# Side-chain substitutions in a minibinder against PhnA

The target was the bacterial alkylphosphonate utilization operon protein PhnA.

Target sequence: MNKEPKCPKCGMENTYFDSSTDLYVCPDCSHEFSTEAADDEAEDKTPRDSNGTELLTGDSVTLIKDLKVRGSSIVLKRGTKVKSIRLTEDHEEVDCKIDGTSFVLKTCFLKK

Starting binder sequence: SMIRIKRIKKKGRRYYAWVDFPFKDKNGKYDIDDIFVEFYYIDGIIQILEVLGKNGYRELDDENYNMLGEALKKALQ

Structure prediction before any mutation:
């Protein structure tokens, strides 16, 4: 679902994000464009899981994909149950603790 | 070091890195790809979210993830 946006000029799907300009760049035609910037109507800042279900502090969730972690012995595999998430100011993320270690999880990697 | 971190940008708690990464193929030959990495770095822990190469998403084996994670951590220290 979260595929790279197509270049509007050449149709190439191999675009990449250049954070120095906050624009996507097409490597074939060097076209720069934005898909994220123009949100005049920030309608939905509700934290939602991968199915669109609203998330609340205290909810239990399950990971829907493996997450690679370095610097910890904890393994975050698909199907791992995460108890008692905490909502943050960023509706795309939640905080949690797993075996005493703090993590941040993207809401699109979760299901309630 | 064969891994070259060209640029790192932080937005909120997320990091974005542009990296020349020498992937080793099945025949033992290196293929340098210019990858884009999205990750968290919190309390000394690297959590890699996505790796995008020239030909789309890349799956890295454990050795490559370890090399990438160590390089990213060193660059942020």
């Amino acid at each position: 679902m979260n595929k790279e946006p197509k270049c509007p000029k050449c149709g190439m799907e191999n675009t990449y994000f250049d954070s120095s300009t906050d624009l996507y760049v097409c490597p074939d035609c060097s076209h720069e464009f934005s898909t994220e910037a123009a949100d005049d109507e920030a309608e939905d800042k509700t934290p939602r899981d991968s199915n669109g279900t609203e998330l609340l502090t205290g909810d239990s969730v399950t990971l829907i994909k493996d997450l690679k972690v370095r610097g910890s012995s904890i393994v975050l595999k698909r199907g791992t149950k995460v108890k008692s998430i905490r909502l943050t100011e960023d509706h795309e993320e939640v905080d949690c603790k797993i075996d005493g270690t703090s993590f941040v999880l993207k809401t699109c990697f979760l299901k309630k | 070091s064969m891994i070259r971190i060209k640029r790192i940008k932080k937005k909120g708690r997320r990091y974005y890195a542009w990296v020349d990464f020498p992937f080793k193929d099945k025949n033992g030959k290196y293929d340098i790809d210019d990858i884009f990495v999205e990750f968290y770095y919190i309390d000394g822990i690297i959590q890699i979210l996505e790796v995008l190469g020239k030909n789309g998403y890349r799956e890295l084996d454990d050795e490559n993830y370890n090399m990438l994670g160590e390089a990213l951590k060193k660059a942020l220290q």

Every structure and binding outcome here came from computation, not from experiment.

## Round 1: N66D

With N66D in the binder, affinity was predicted to stay about the same. In the binder's helix, N66 had only grazed target R70, whereas the negatively charged aspartate formed a salt bridge with it, and the pose shifted. The new charge pair brought no clear benefit, so the starting design remained the baseline.

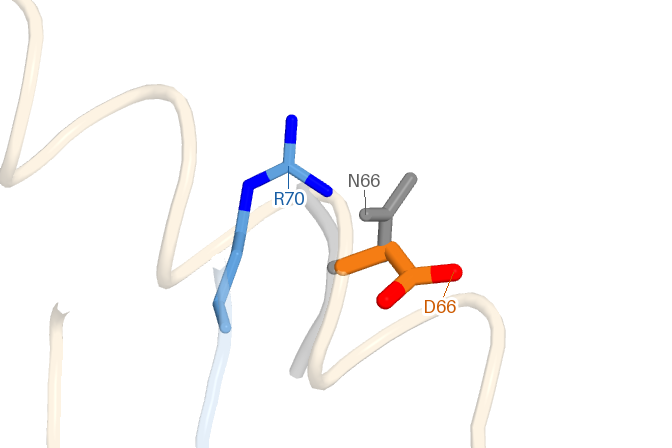
N66D beside target R70, with the old side chain in gray, the new one in orange and the target in blue. In every panel, a dashed line is a polar contact in that particular model; the discussion ignores those that don't recur across predictions.

## Round 2: K9G

The K9G variant was expected to bind about as well as the baseline. Neither lysine nor glycine at this first-strand position made lasting contact with the target, which may explain why the side chain was dispensable even though the pose shifted. The substitution was not kept.

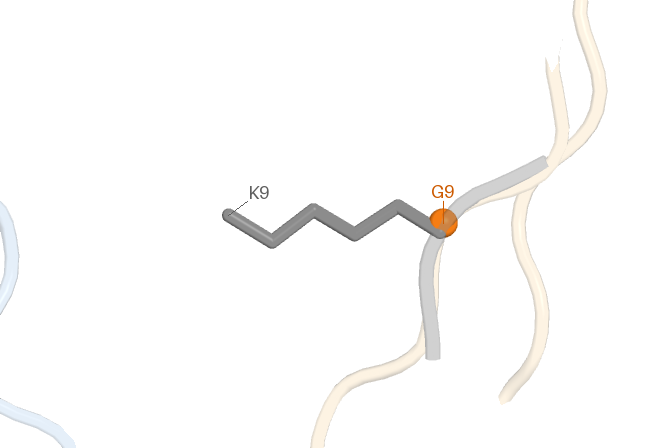
K9G, with the old binder laid onto the new pose and no target residue near enough to draw.

## Round 3: G12K, F36L and K73E

In the presence of G12K, F36L and K73E, modelled binding appeared essentially unaffected. None of the original residues had steadily touched the target. Afterward, the binder's loop residue K12 brushed target D90, its third-strand L36 remained out of contact, and its helical E73 lay against target R70 in a salt bridge. Again, an acid paired with R70 came without a clear gain, and the baseline stood.

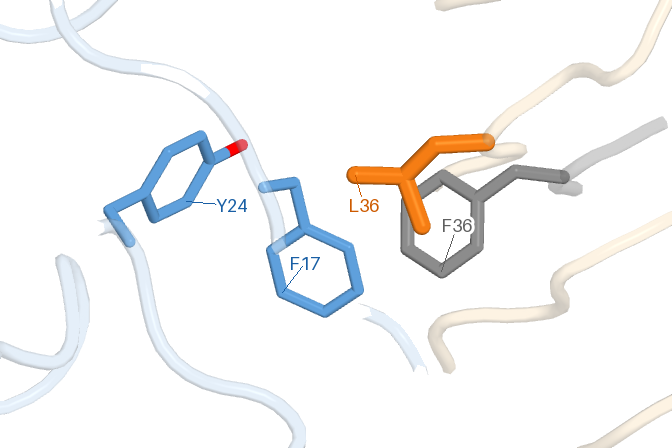
F36L with target F17 and Y24.

## Round 4: W18I, Y40K and Q47W

With W18I, Y40K and Q47W, predicted affinity sank below the baseline's. Binder W18, in the second strand, had no steady target partner. Third-strand Y40, however, had hydrogen-bonded to target E93 and rested against E93 and V104, while fourth-strand Q47 had hydrogen-bonded to the backbone of target V104.

The variant could not be placed reliably and was dropped. Disruption at position 40 or 47 was a plausible cause, but the substitutions' effects could not be separated.

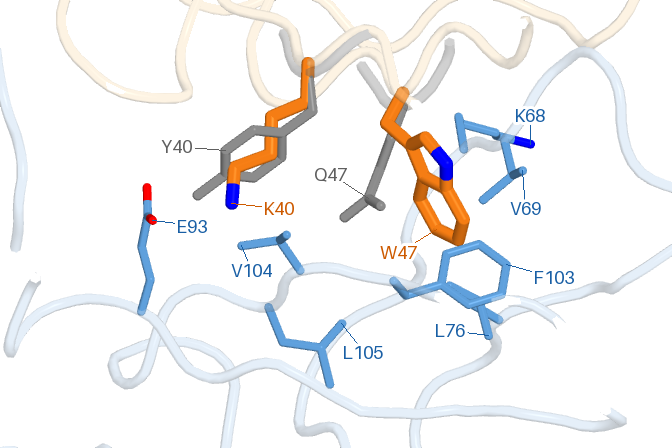
Q47W and Y40K laid onto the earlier design's pose, among target residues including V69, L76, E93 and V104.

## Round 5: R14W

Grafting R14W onto the baseline loosened its predicted grip. From the binder's second strand, R14 had formed salt bridges with target D90, E92 and E93, despite the like charge of target K106 nearby. Tryptophan is bulky and neutral, so it probably could not satisfy this acidic cluster. No dependable pose emerged, and arginine stayed.

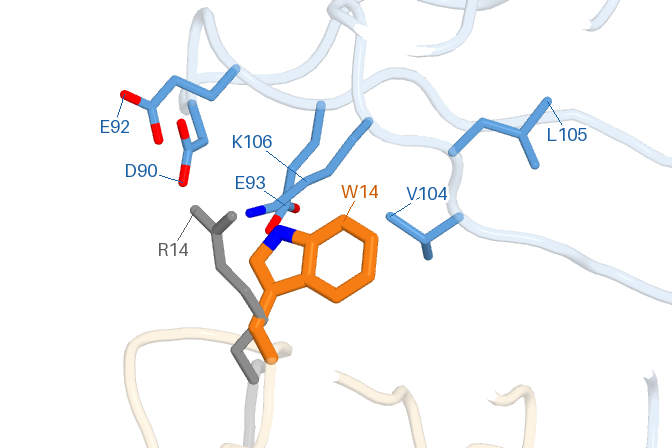
R14W near target D90, E92, E93 and K106.

## Round 6: E63D

With E63D, affinity was expected to hold roughly steady. The substitution shortened a side chain in the binder's helix while preserving its charge, and neither version engaged the target consistently. The baseline was unchanged.

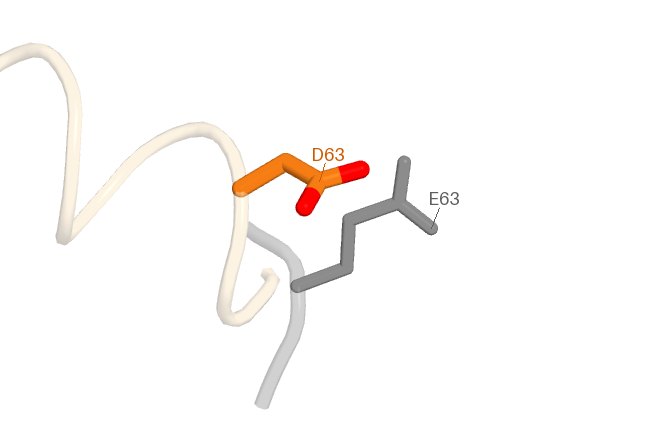
E63D, with no target residue close enough to show.

## Round 7: E50L, G53V and N66D

The variant combining E50L, G53V and N66D was predicted to bind more tightly than the baseline, and it became the new baseline. Binder positions 50 and 53, in the fourth strand, had no steady target contact before or after. Position 66 traded a glancing contact with target R70 for equally light ones with S72 and S73, and the binder adopted a different pose.

These contacts did not explain the gain. Valine generally suits a β-strand better than glycine, so the binder's sheet may have been steadied. N66D alone had made little difference, but no single substitution could be credited.

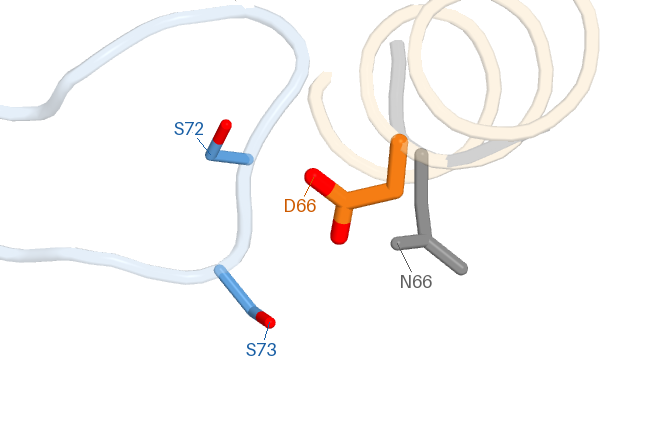
N66D with target S72 and S73, the old binder laid onto the new pose.

## Round 8: F36P

In the presence of F36P, computed binding appeared greatly diminished. In the new baseline's pose, binder F36 leaned against target Y16, whereas the proline variant had no trustworthy placement and was discarded. Leucine had been tolerated here in round 3, although in the earlier pose. Proline also lacks a backbone NH and restricts backbone geometry, so it may have distorted the third strand besides removing an aromatic contact.

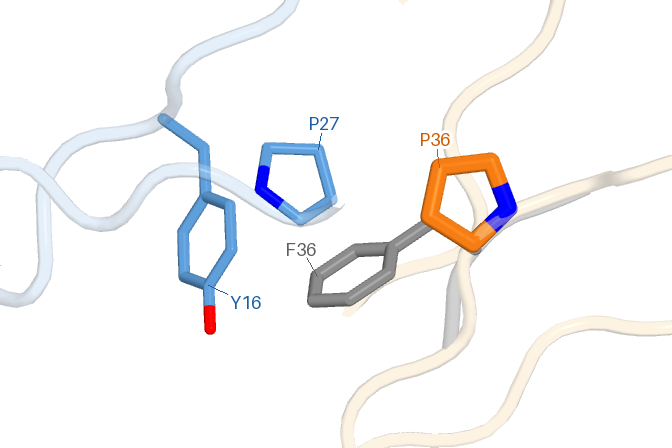
F36P laid onto the earlier design's pose, with target Y16 and P27.

## Round 9: R13E

The R13E variant's predicted affinity fell below the baseline's. Binder loop residue R13 had formed a salt bridge with target D95, but glutamate found no steady partner, probably because the acidic surface repelled it.

Elsewhere, hydrogen bonds from binder Y40, D43 and I46 to target E93, S102 and S72, respectively, disappeared, while binder Q47 gained one to the backbone of target S102. The effects thus reached well beyond the loop, and R13 was retained.

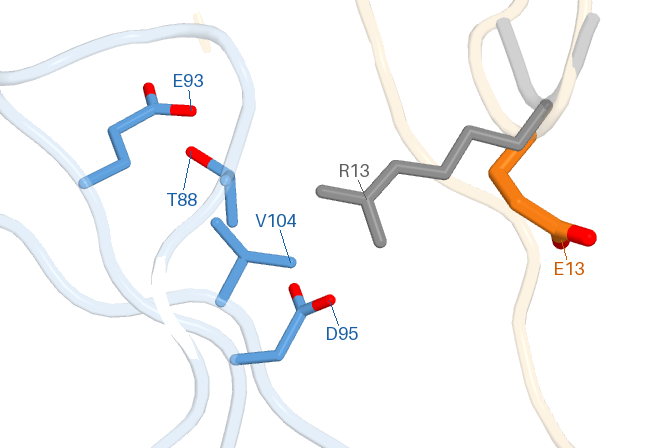
R13E with target T88, E93, D95 and V104.

## Round 10: Q47K

Introducing Q47K sharply loosened the baseline's modelled grip. Binder Q47 had nestled against target V69 and hydrogen-bonded to the backbone of target V104. Lysine replaced a neutral amide with a charge, which would probably be costly to bury beside these nonpolar residues. The variant lacked a reliable pose and was set aside.

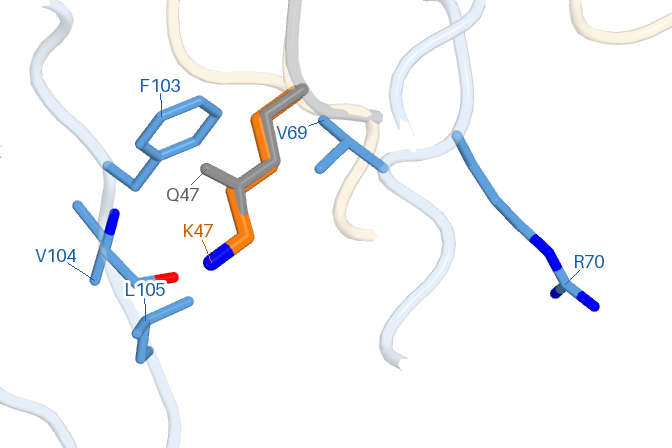
Q47K laid onto the earlier design's pose, near target V69, R70, F103, V104 and L105.

## Round 11: E38R, Q47Y and I48Y

With E38R, Q47Y and I48Y together, affinity was predicted to drop steeply. Binder E38, in the third strand, had sat near the like-charged target D18. In the fourth strand, Q47 had engaged target V69 and V104, while I48 had touched target R70 and G71 and shared a backbone hydrogen bond with R70.

The variant's placement was too uncertain to show new contacts, and it was not kept. Losing glutamine was a reasonable suspect after round 10, although this combination did not isolate it.

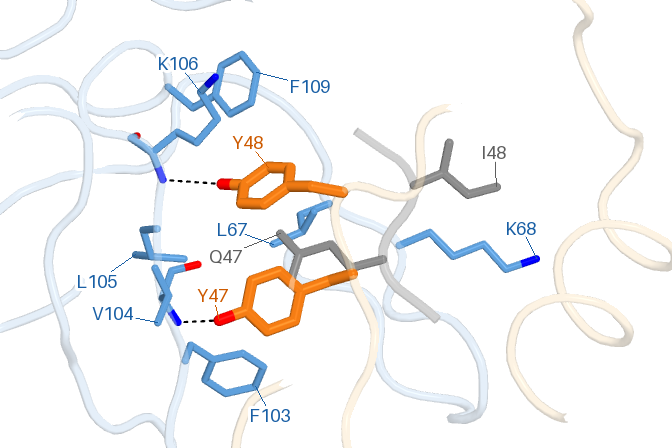
Q47Y and I48Y among target residues including L67, K68, V104 and F109.

## Round 12: I46N

The I46N variant was expected to bind less tightly than the baseline. On the binder's fourth strand, I46 had rested against target G71 and made a backbone hydrogen bond with target S72. Asparagine kept the G71 contact, but the bond was lost and the pose shifted. The β-branched isoleucine, which was retained, may have held the strand in a better shape for that bond.

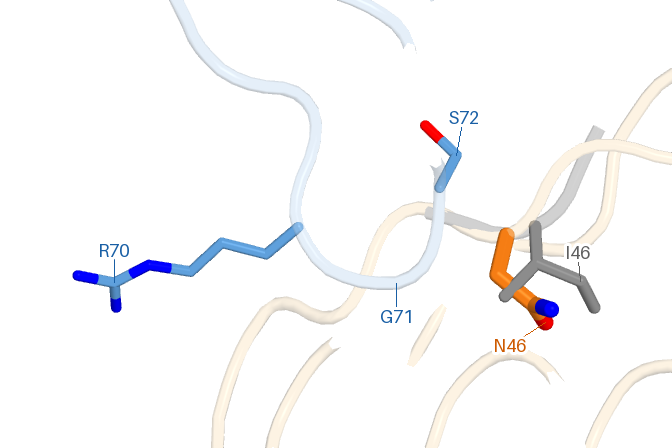
I46N beside target R70, G71 and S72.

## Round 13: Y16L, I45K and K54L

In the presence of Y16L, I45K and K54L, predicted binding appeared much weaker. The binder's second-strand Y16 had lain against the target's own Y16, its fourth-strand I45 had touched target I74, and its loop residue K54 had no regular partner. Removing an aromatic ring or putting a charge at a hydrophobic contact could each have hurt. Without a credible pose or separate variants, the cause stayed unresolved, and the baseline stood.

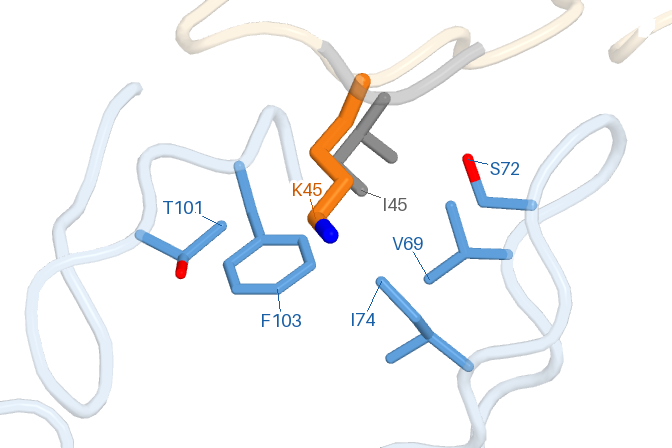
I45K with target V69, S72, I74, T101 and F103.

## Round 14: R14D

The R14D variant's computed affinity sank far below the baseline's. In the baseline's pose, binder R14 formed a salt bridge with target D18 and a hydrogen bond with target S20. Aspartate shortened the side chain and reversed its charge, and no convincing pose resulted. Together with R14W, this suggested that a long, positive side chain mattered in both poses, so R14 stayed.

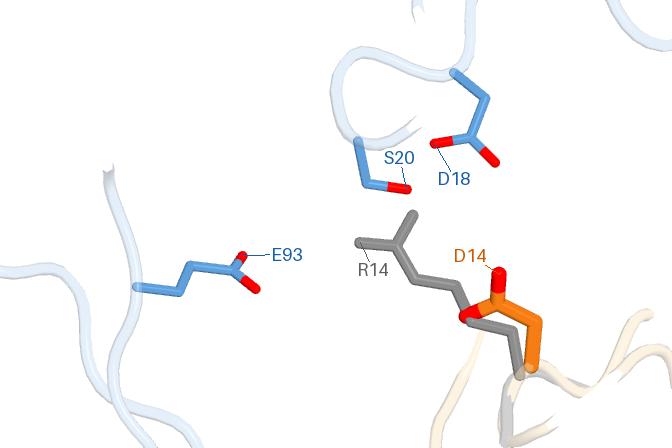
R14D laid onto the earlier design's pose, with target D18, S20 and E93.

## Round 15: L49N

Grafting L49N onto the baseline improved its predicted grip, and the substitution was carried forward. Binder L49, in the fourth strand, had no persistent target contact in this pose, whereas asparagine hydrogen-bonded to target K106. An amide can donate and accept hydrogen bonds, which leucine's side chain cannot, and that probably accounted for the gain.

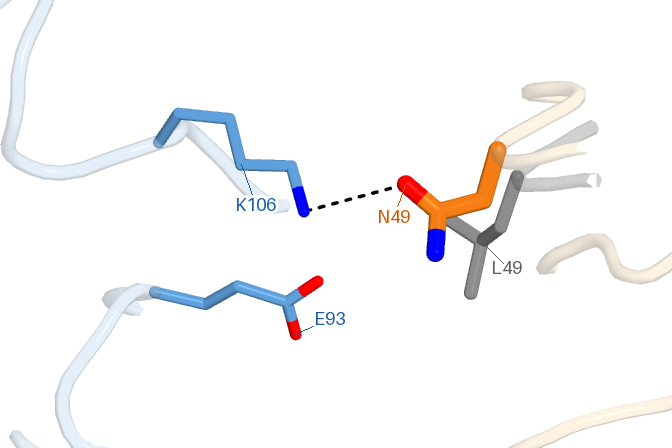
L49N with target E93 and K106.

## Round 16: I48Y

With I48Y, affinity was predicted to increase, and the variant became the baseline. Binder I48 had contacted target R70 and G71, pairing backbone to backbone with R70. Tyrosine instead paired with the backbone of target K68 and lay against that residue, whose long aliphatic stem can suit an aromatic ring.

As the pose shifted, binder R14 gained a salt bridge with target E92, and binder E38 settled against target K106 in another. Binder K11 lost its salt bridge with target E32, and binder D43 its hydrogen bonds with target S102. The benefit may therefore have come from the whole rearrangement. It also suggested that tyrosine's companions caused the loss in round 11, although that variant lacked L49N.

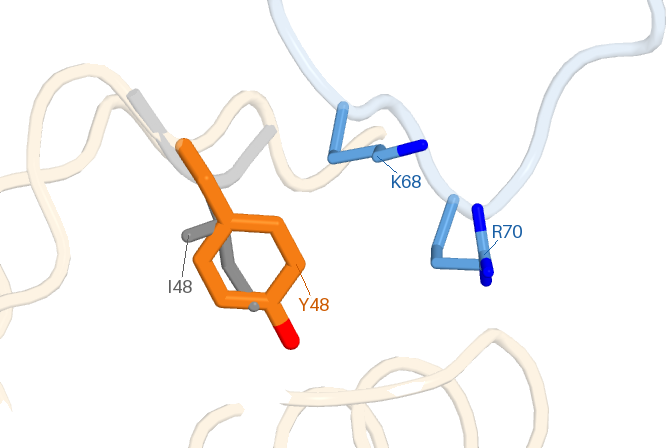
I48Y with target K68 and R70, the old binder laid onto the new pose.

## The final design and what PhnA wanted from a binder

The best design in the series carried I48Y, L49N, E50L, G53V and N66D, and its predicted binding was far better than the starting design's.

Final binder sequence: SMIRIKRIKKKGRRYYAWVDFPFKDKNGKYDIDDIFVEFYYIDGIIQYNLVLVKNGYRELDDENYDMLGEALKKALQ

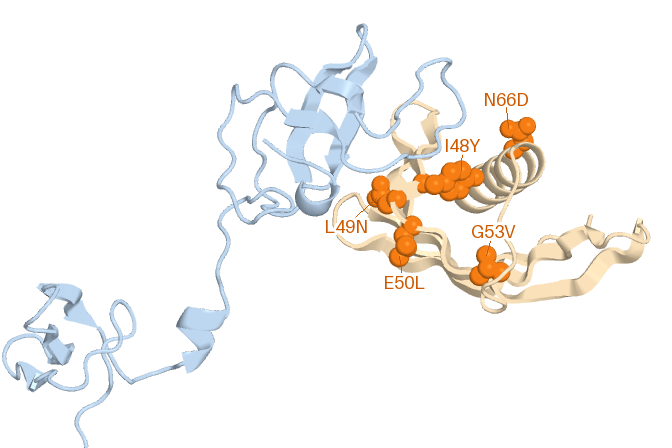
The whole final complex, with the target in pale blue, the binder in pale orange and side chains that differ from the start as orange spheres.

The predictions favored arginine at binder positions 13 and 14, facing the target's acidic D90, E92, E93 and D95 in the confidently modelled final interface. Nearby, binder E38 paired with target K106, Y40 hydrogen-bonded to target E93, and Y40 and I42 covered target V104, although none of these was varied alone.

Along the binder's fourth strand, the predictions favored isoleucine at 46 and an aromatic tyrosine at 48, whose backbones paired with target R70 and K68. They also favored neutral amides at 47 and 49. Q47 reached the backbone of target V104, while N49 ended up against target K106 and F109, with a backbone hydrogen bond to target K65. The binder's helix added Y65 against target K68 and the acids D62 and D66 against target R70, though an added salt bridge to R70 had not been enough by itself.

The predictions disfavored acids at binder positions 13 and 14, tryptophan at 14, proline at 36, asparagine at 46 and every variant that replaced Q47.